# Side-chain swaps in a nanobody against a Terriglobia RNA methyltransferase

The target is a class I SAM-dependent RNA methyltransferase from Terriglobia, possibly a single domain of it.

Target sequence: MVEGLVEEVVGEMAGETALDLYAGVGLFSLPLAKRFGKVTAVESNPSAVHDLQYNAAEHGVEVEAQRMQAEQYLGGLTAAPEVIVADPPRSGLGKNVTKHLARLKAPKLVLVSCDPATLARDLGALTAAGYGLKRMTVVDLFPQTFHVEVVAELGLG

Starting nanobody (VHH), numbered sequentially: QVQLVESGGGLVQAGGSLRLSCAVSGRTFSSLLSGWFRQAPGKEREFVATIFGEGGIILYADSVKGRFTISRDTAKNMVFLQMNSLKIEDTALYYCAVILPVYDASIGRKRSRVYWGQGTQVTVSS

In silico complex, binder last:
């Protein structure tokens, strides 16, 4: 089931630059690194960053780990990557992160959410800023345990 | 026990209109997400239209924008899809889906559960 989520998020995307904004231990960063020339992974938890770097080495892929908060990293970023993947906590992206995403105008955003209400708020902000919803998938990770993820792909225009 | 029943499908000529209905039974309709998805033969199920959250944010697939309208009647526990200017490419089995909050006694808190209908066939002829 987790493999199904990775397939829905990463799919057949390919290119030169990708950003994994809430990278954790690299669930999406590692598959992205096989398809993109440069992957940056942003994660504030030191233990998660350590595990991400260990996992990247074990899989023979290169991921640039950035140990900081998502809003801090985005605030210093002036050039948009080709794709941004974000799997934020239940509280969602929030106003500061969505403001920076709207400023950067990356051509593709892939949002993963376990909380449809916070996803709706974040999608509202991003669509008001000019993004359009291109694809949305509902993934039931653990049937019988009521764990649902929504994957939303957004593009400019 | 939550059940979703779609209706309103059928055969229609290109350029025509259909209205799909989805009746949600088994509890008061207070969904986190309500939506329509479709699957044509040999293709993956794809998003058509959804209504999110308390604010009623509505999103459409690019292929149906301006032609389809999703709505809901909370008092009647119903979700609708008005389909206008139908094209041959709209031919598919149309599914209603809702995500509802469900209390999980094993962990003492709410979780989300997705429910799907069985689908209603829409066939658009030239």
């Amino acid at each position: 089931m987790v493999e199904g989520l990775v397939e829905e998020v990463v799919g057949e995307m390919a290119g030169e630059t990708a950003l994994d904004l809430y990278a954790g231990v690299g669930l999406f960063s590692l598959p992205l690194a096989k398809r993109f020339g440069k992957v940056t992974a942003v994660e504030s938890n030191p233990s998660a960053v350590h595990d991400l770097q260990y996992n990247a080495a074990e899989h023979g892929v290169e991921v640039e780990a950035q140990r900081m908060q998502a809003e801090q990293y985005l605030g210093g970023l002036t050039a948009a990557p080709e794709v941004i993947v974000a799997d934020p906590p239940r509280s969602g992206l929030g106003k500061n992160v969505t403001k920076h995403l709207a400023r950067l105008k990356a051509p593709k955003l892939v949002l993963v959410s376990c909380d449809p209400a916070t996803l709706a708020r974040d999608l509202g902000a991003l669509t008001a800023a000019g993004y359009g919803l291109k694809r949305m998938t509902v993934v039931d990770l653990f049937p019988q345990t009521f764990h649902v993820e929504v994957v939303a792909e957004l593009g400019l225009g | 026990q939550v059940q979703l029943v779609e209706s309103g499908g059928g055969l229609v000529q290109a350029g025509g209109s259909l209205r799909l209905s989805c009746a949600v039974s088994g509890r008061t309709f207070s969904s986190l997400l309500s939506g329509w998805f479709r699957q044509a033969p040999g293709k993956e199920r794809e998003f058509v239209a959804t209504i999110f959250g308390e604010g009623g944010i509505i999103l459409y697939a690019d292929s149906v924008k301006g032609r389809f309208t999703i709505s809901r009647d909370t008092a009647k526990n119903m979700v609708f899809l008005q389909m206008n200017s139908l094209k041959i490419e709209d031919t598919a089995l149309y599914y209603c889906a809702v995500i509802l909050p469900v209390y999980d006694a094993s962990i003492g808190r709410k979780r989300s559960r997705v429910y799907w209908g069985q689908g209603t066939q829409v066939t658009v002829s030239s």

All structures and binding outcomes here are predictions drawn from modeled interfaces, not measurements.

## 1. V114I

For the V114I mutant, predicted affinity declines relative to the starting design, which serves as the template. In the binder's CDR3, V114 rests against the target's strand residues V138 and V148. Isoleucine adds just one carbon, yet the mutant cannot be placed reliably on the target, which suggests little room for extra bulk.

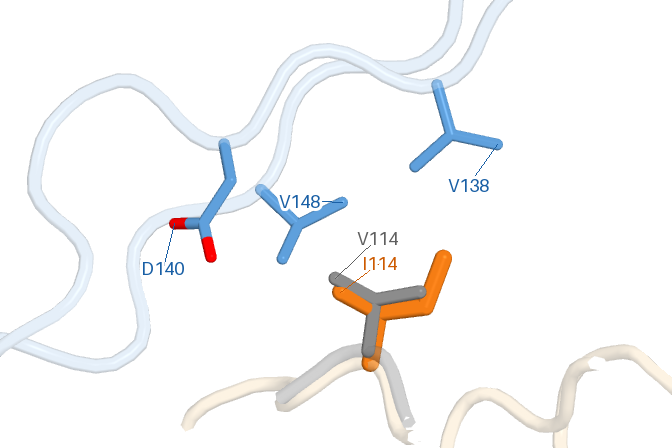
V114I beside target V138, D140 and V148, with the old side chain in gray, the new one in orange and target residues in blue. The close-ups each come from a single predicted structure, whose polar contacts are dashed; the description keeps to bonds found in a majority of the models.

## 2. D104V

D104V is expected to improve binding. The CDR3 aspartate only grazes the target's T145 and F146, whereas valine settles against F146. A nonpolar side chain probably suits this aromatic ring better than a carboxylate, which is costly to pull out of water. The mutant becomes the template.

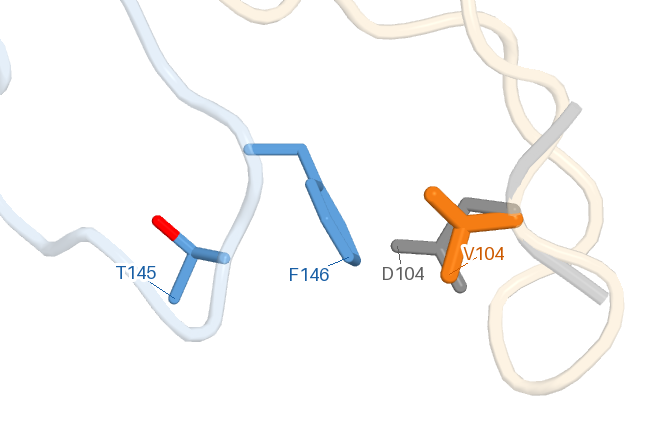
D104V with target T145 and F146.

## 3. F52Y

F52Y probably makes a much worse binder. In CDR2, F52 lies among the target's helical P116, L119, A120 and L123 and its strand residue M136. With tyrosine, no dependable binding mode emerges. The added hydroxyl would likely be crowded, or lack a hydrogen-bond partner, in such nonpolar surroundings. The template keeps F52.

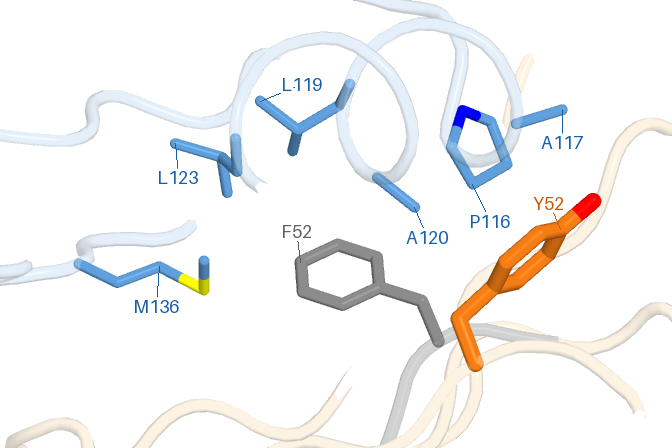
F52Y with target P116, A117, L119, A120, L123 and M136.

## 4. S112N

Owing to S112N, the modeled complex weakens. The binder's S112, in CDR3, forms a main-chain hydrogen bond with the backbone of target F146. Asparagine instead bonds to the backbone of target C114. The new bond apparently does not make up for the original pairing, and the swap is dropped.

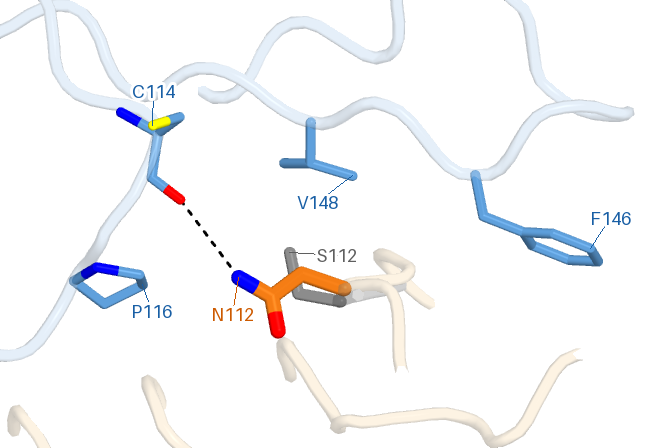
S112N with target C114, P116, F146 and V148.

## 5. R111W

For the R111W mutant, computed affinity falls. The CDR3 arginine leans on target F146. Tryptophan keeps that contact and also reaches target H147, but the binder's V104 loses its hold on F146. The large indole may gain its extra contact at the expense of the loop's overall fit. R111 stays.

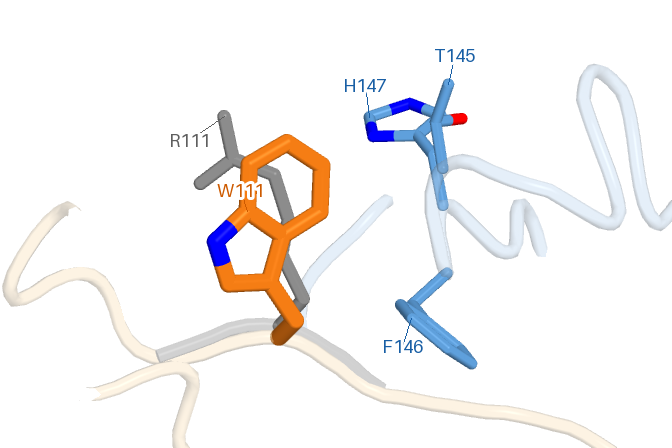
R111W with target T145, F146 and H147.

## 6. L33V

L33V is expected to weaken binding sharply. L33, in CDR1, only brushes target M136, yet the valine mutant has no convincing placement. So light a contact does not explain the loss, though a shorter, β-branched side chain might disturb the binder's own packing. The swap is discarded.

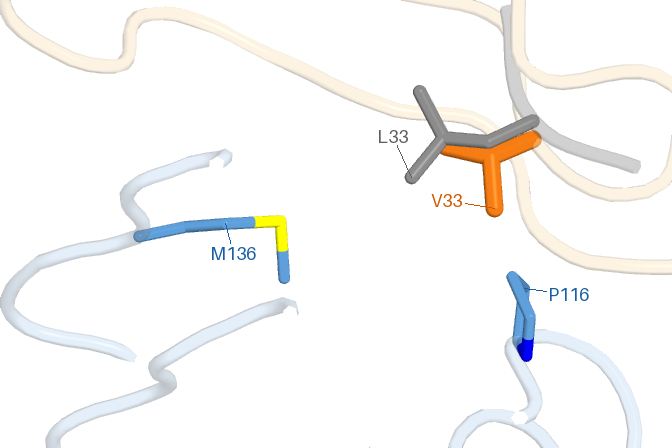
L33V with target P116 and M136.

## 7. R113Y

R113Y is likely a far poorer binder than the template. R113, in CDR3, lies against target F146, and with tyrosine the complex cannot be modeled with confidence. Aromatic rings often pair well, but a rigid ring may be unable to follow the path of the flexible arginine chain. The template is unchanged.

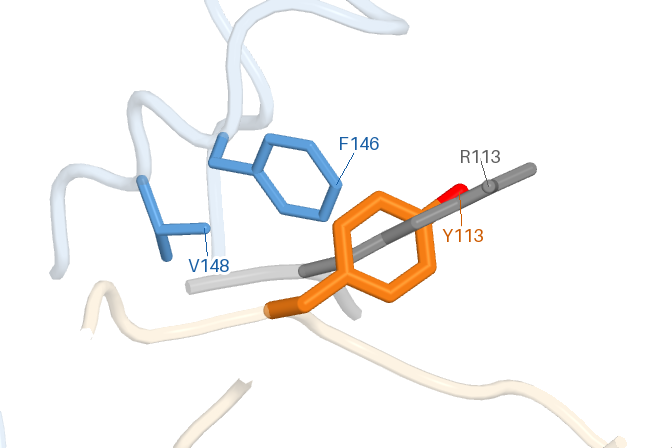
R113Y with target F146 and V148.

## 8. I57L

Owing to I57L, the predicted complex strengthens greatly. Isoleucine at this CDR2 position meets target A120, while leucine extends the contact to L123 and G124 on the same helix. The binder's F52 loses its contact with target P116, evidently an affordable cost.

The two side chains are isomers, so shape is the likely cause. Leucine branches farther from the backbone and may lie more closely over the small alanine and glycine. The template now carries D104V+I57L.

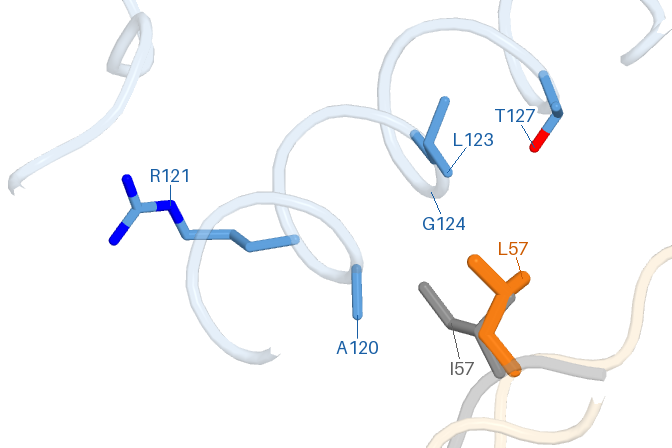
I57L with target A120, R121, L123, G124 and T127.

## 9. L57Y

For the L57Y mutant, predicted affinity drops steeply. Leucine covers target A120, L123 and G124, whereas tyrosine leaves the binder without a trustworthy position. This helical face seems to need a closely fitted aliphatic group, which a long, flat ring with a polar tip cannot supply. L57 is retained.

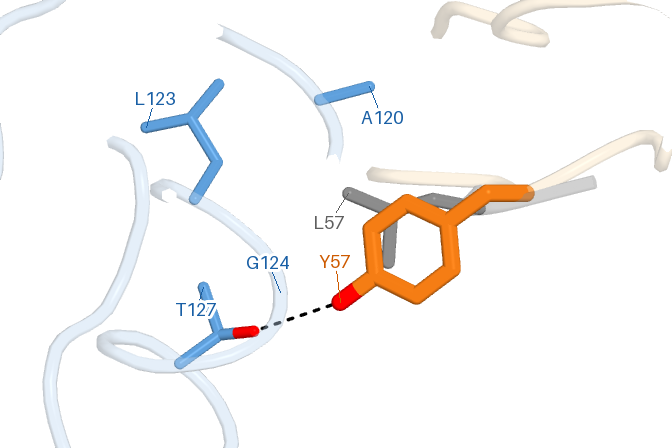
L57Y with target A120, L123, G124 and T127.

## 10. R113Y

R113Y, now made in the D104V+I57L template, is again expected to weaken binding severely. This time the tyrosine is modeled against target F146, as the arginine is, so the contacts do not account for the loss. The same result in both backgrounds suggests a real mismatch in shape or charge, and arginine remains.

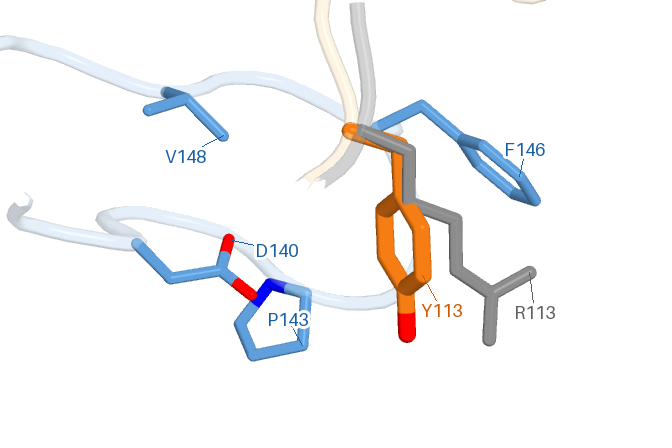
R113Y with target D140, P143, F146 and V148.

## 11. A105P

A105P is probably a neutral change. Neither alanine nor proline at this CDR3 position makes lasting contact with the target. Proline restricts the backbone, which the loop appears to tolerate without benefit. The template keeps A105.

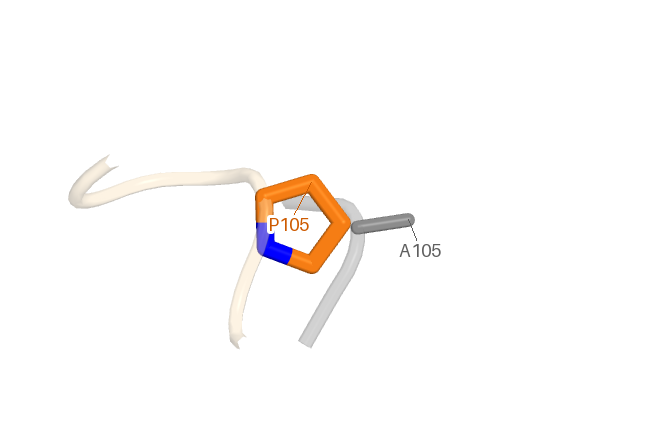
A105P, with no target residue close enough to be drawn.

## 12. T50D

Owing to T50D, the modeled complex weakens drastically. T50, in CDR2, sits at the fringe of target M136, and the aspartate mutant yields no credible bound arrangement. The threonine contact is slight, so the likelier cause is a charge placed near the nonpolar patch where the binder's F47 and F52 meet M136. The swap is rejected.

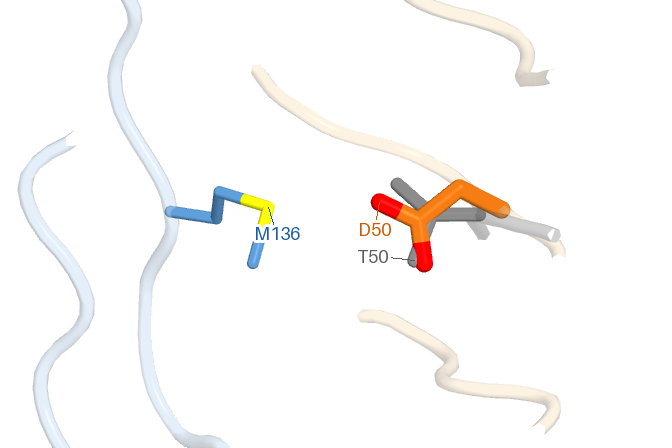
T50D with target M136.

## 13. R113K

For the R113K mutant, computed affinity holds steady. Lysine lies against target F146 just as arginine does. Given the tyrosine results, the position seems to favor a long, flexible, positively charged side chain, without needing the guanidinium group itself. With no gain, the template retains R113.

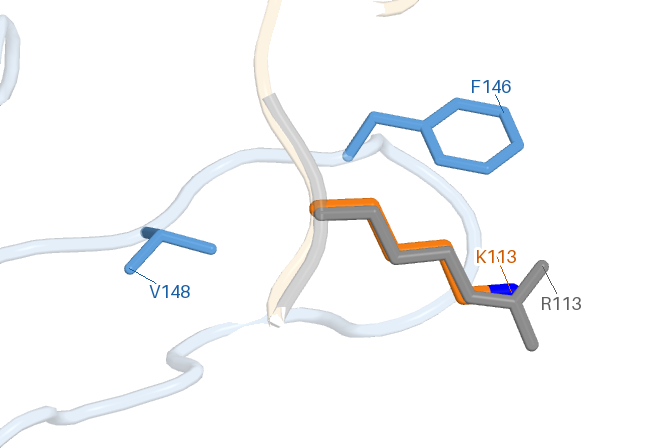
R113K with target F146 and V148.

## 14. S31T

S31T is expected to leave binding as it is. This CDR1 position has no persistent contact with the target as either serine or threonine, so the added methyl group presumably has nothing there to engage. S31 stays.

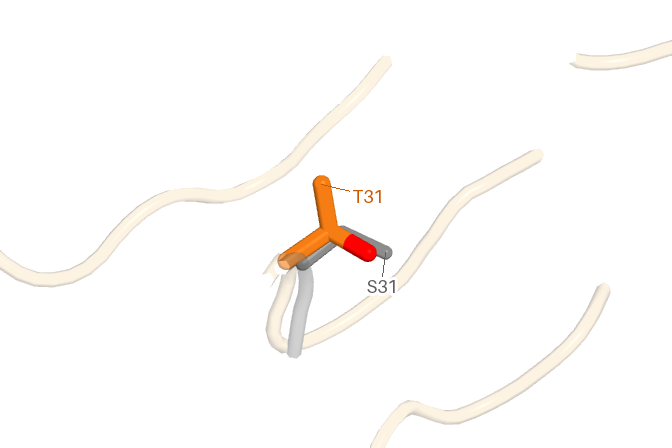
S31T, with no target residue close enough to be drawn.

## 15. V114A

V114A probably binds about as well as the template. The binder's V114 here touches target V138, D140 and V148. Alanine keeps only V148, while the binder's F52 regains target P116, which may offset the loss. Taken with V114I, this suggests that the site accepts a smaller side chain more readily than a larger one. The swap is not carried forward.

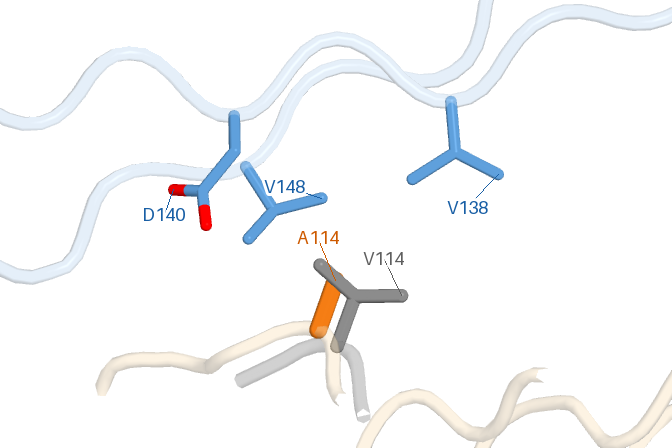
V114A with target V138, D140 and V148.

## 16. R111L

With R111L, the predicted complex stays about as strong as before. Leucine preserves the arginine's contact with target F146, so the positive charge appears dispensable at this CDR3 position. The earlier loss with tryptophan therefore more likely reflects bulk than charge. The template keeps R111.

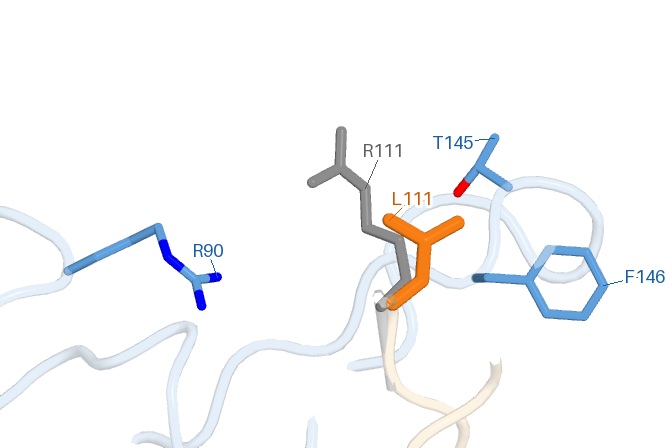
R111L with target R90, T145 and F146.

## Final design and target preferences

The best design is D104V+I57L. It is predicted to bind far better than the starting nanobody, and its interface is modeled with confidence.

Final sequence: QVQLVESGGGLVQAGGSLRLSCAVSGRTFSSLLSGWFRQAPGKEREFVATIFGEGGLILYADSVKGRFTISRDTAKNMVFLQMNSLKIEDTALYYCAVILPVYVASIGRKRSRVYWGQGTQVTVSS

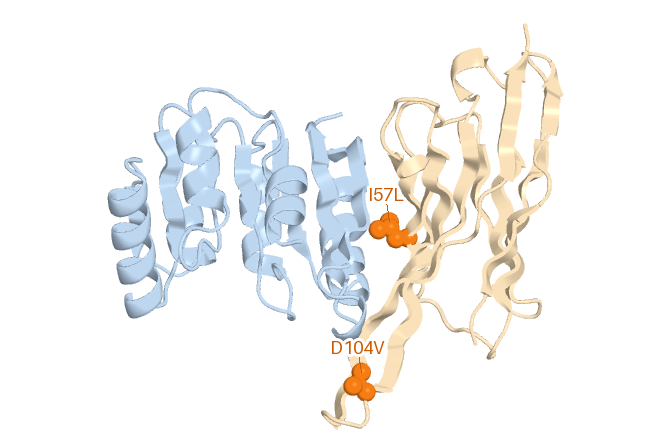
The whole final complex, with the target in pale blue, the binder in pale orange and the side chains that differ from the start as orange spheres.

The predictions favor closely fitted nonpolar side chains over the target's helix around A120 and L123 and the nearby strand residues L133 and M136. The binder's F47, F52, L57 and L59 cover this surface, while its L32 and I99 meet target P116. Leucine is the preferred residue of those tried at 57, and phenylalanine at 52, with tyrosine strongly disfavored at both. The binder's L33 and T50 are best left alone despite their light contacts, and a negative charge at 50 is one to avoid.

The other focus is target F146, which the binder's V102, V104, R111, S112 and R113 surround. Here the models favor valine over aspartate at 104, arginine or leucine at 111, serine with its backbone hydrogen bond at 112, and arginine or lysine at 113. Next to target V148, binder position 114 does best with valine or alanine.

In the framework, the binder's D62 forms a salt bridge with target K134, and its E44 lies near the like-charged target E8, but neither position is tested. The tested swaps at binder positions 31 and 105 make little predicted difference. Overall, the predictions favor compact hydrophobic contacts and argue against adding large aromatic rings, crowding position 114 or placing charge beside the nonpolar patch.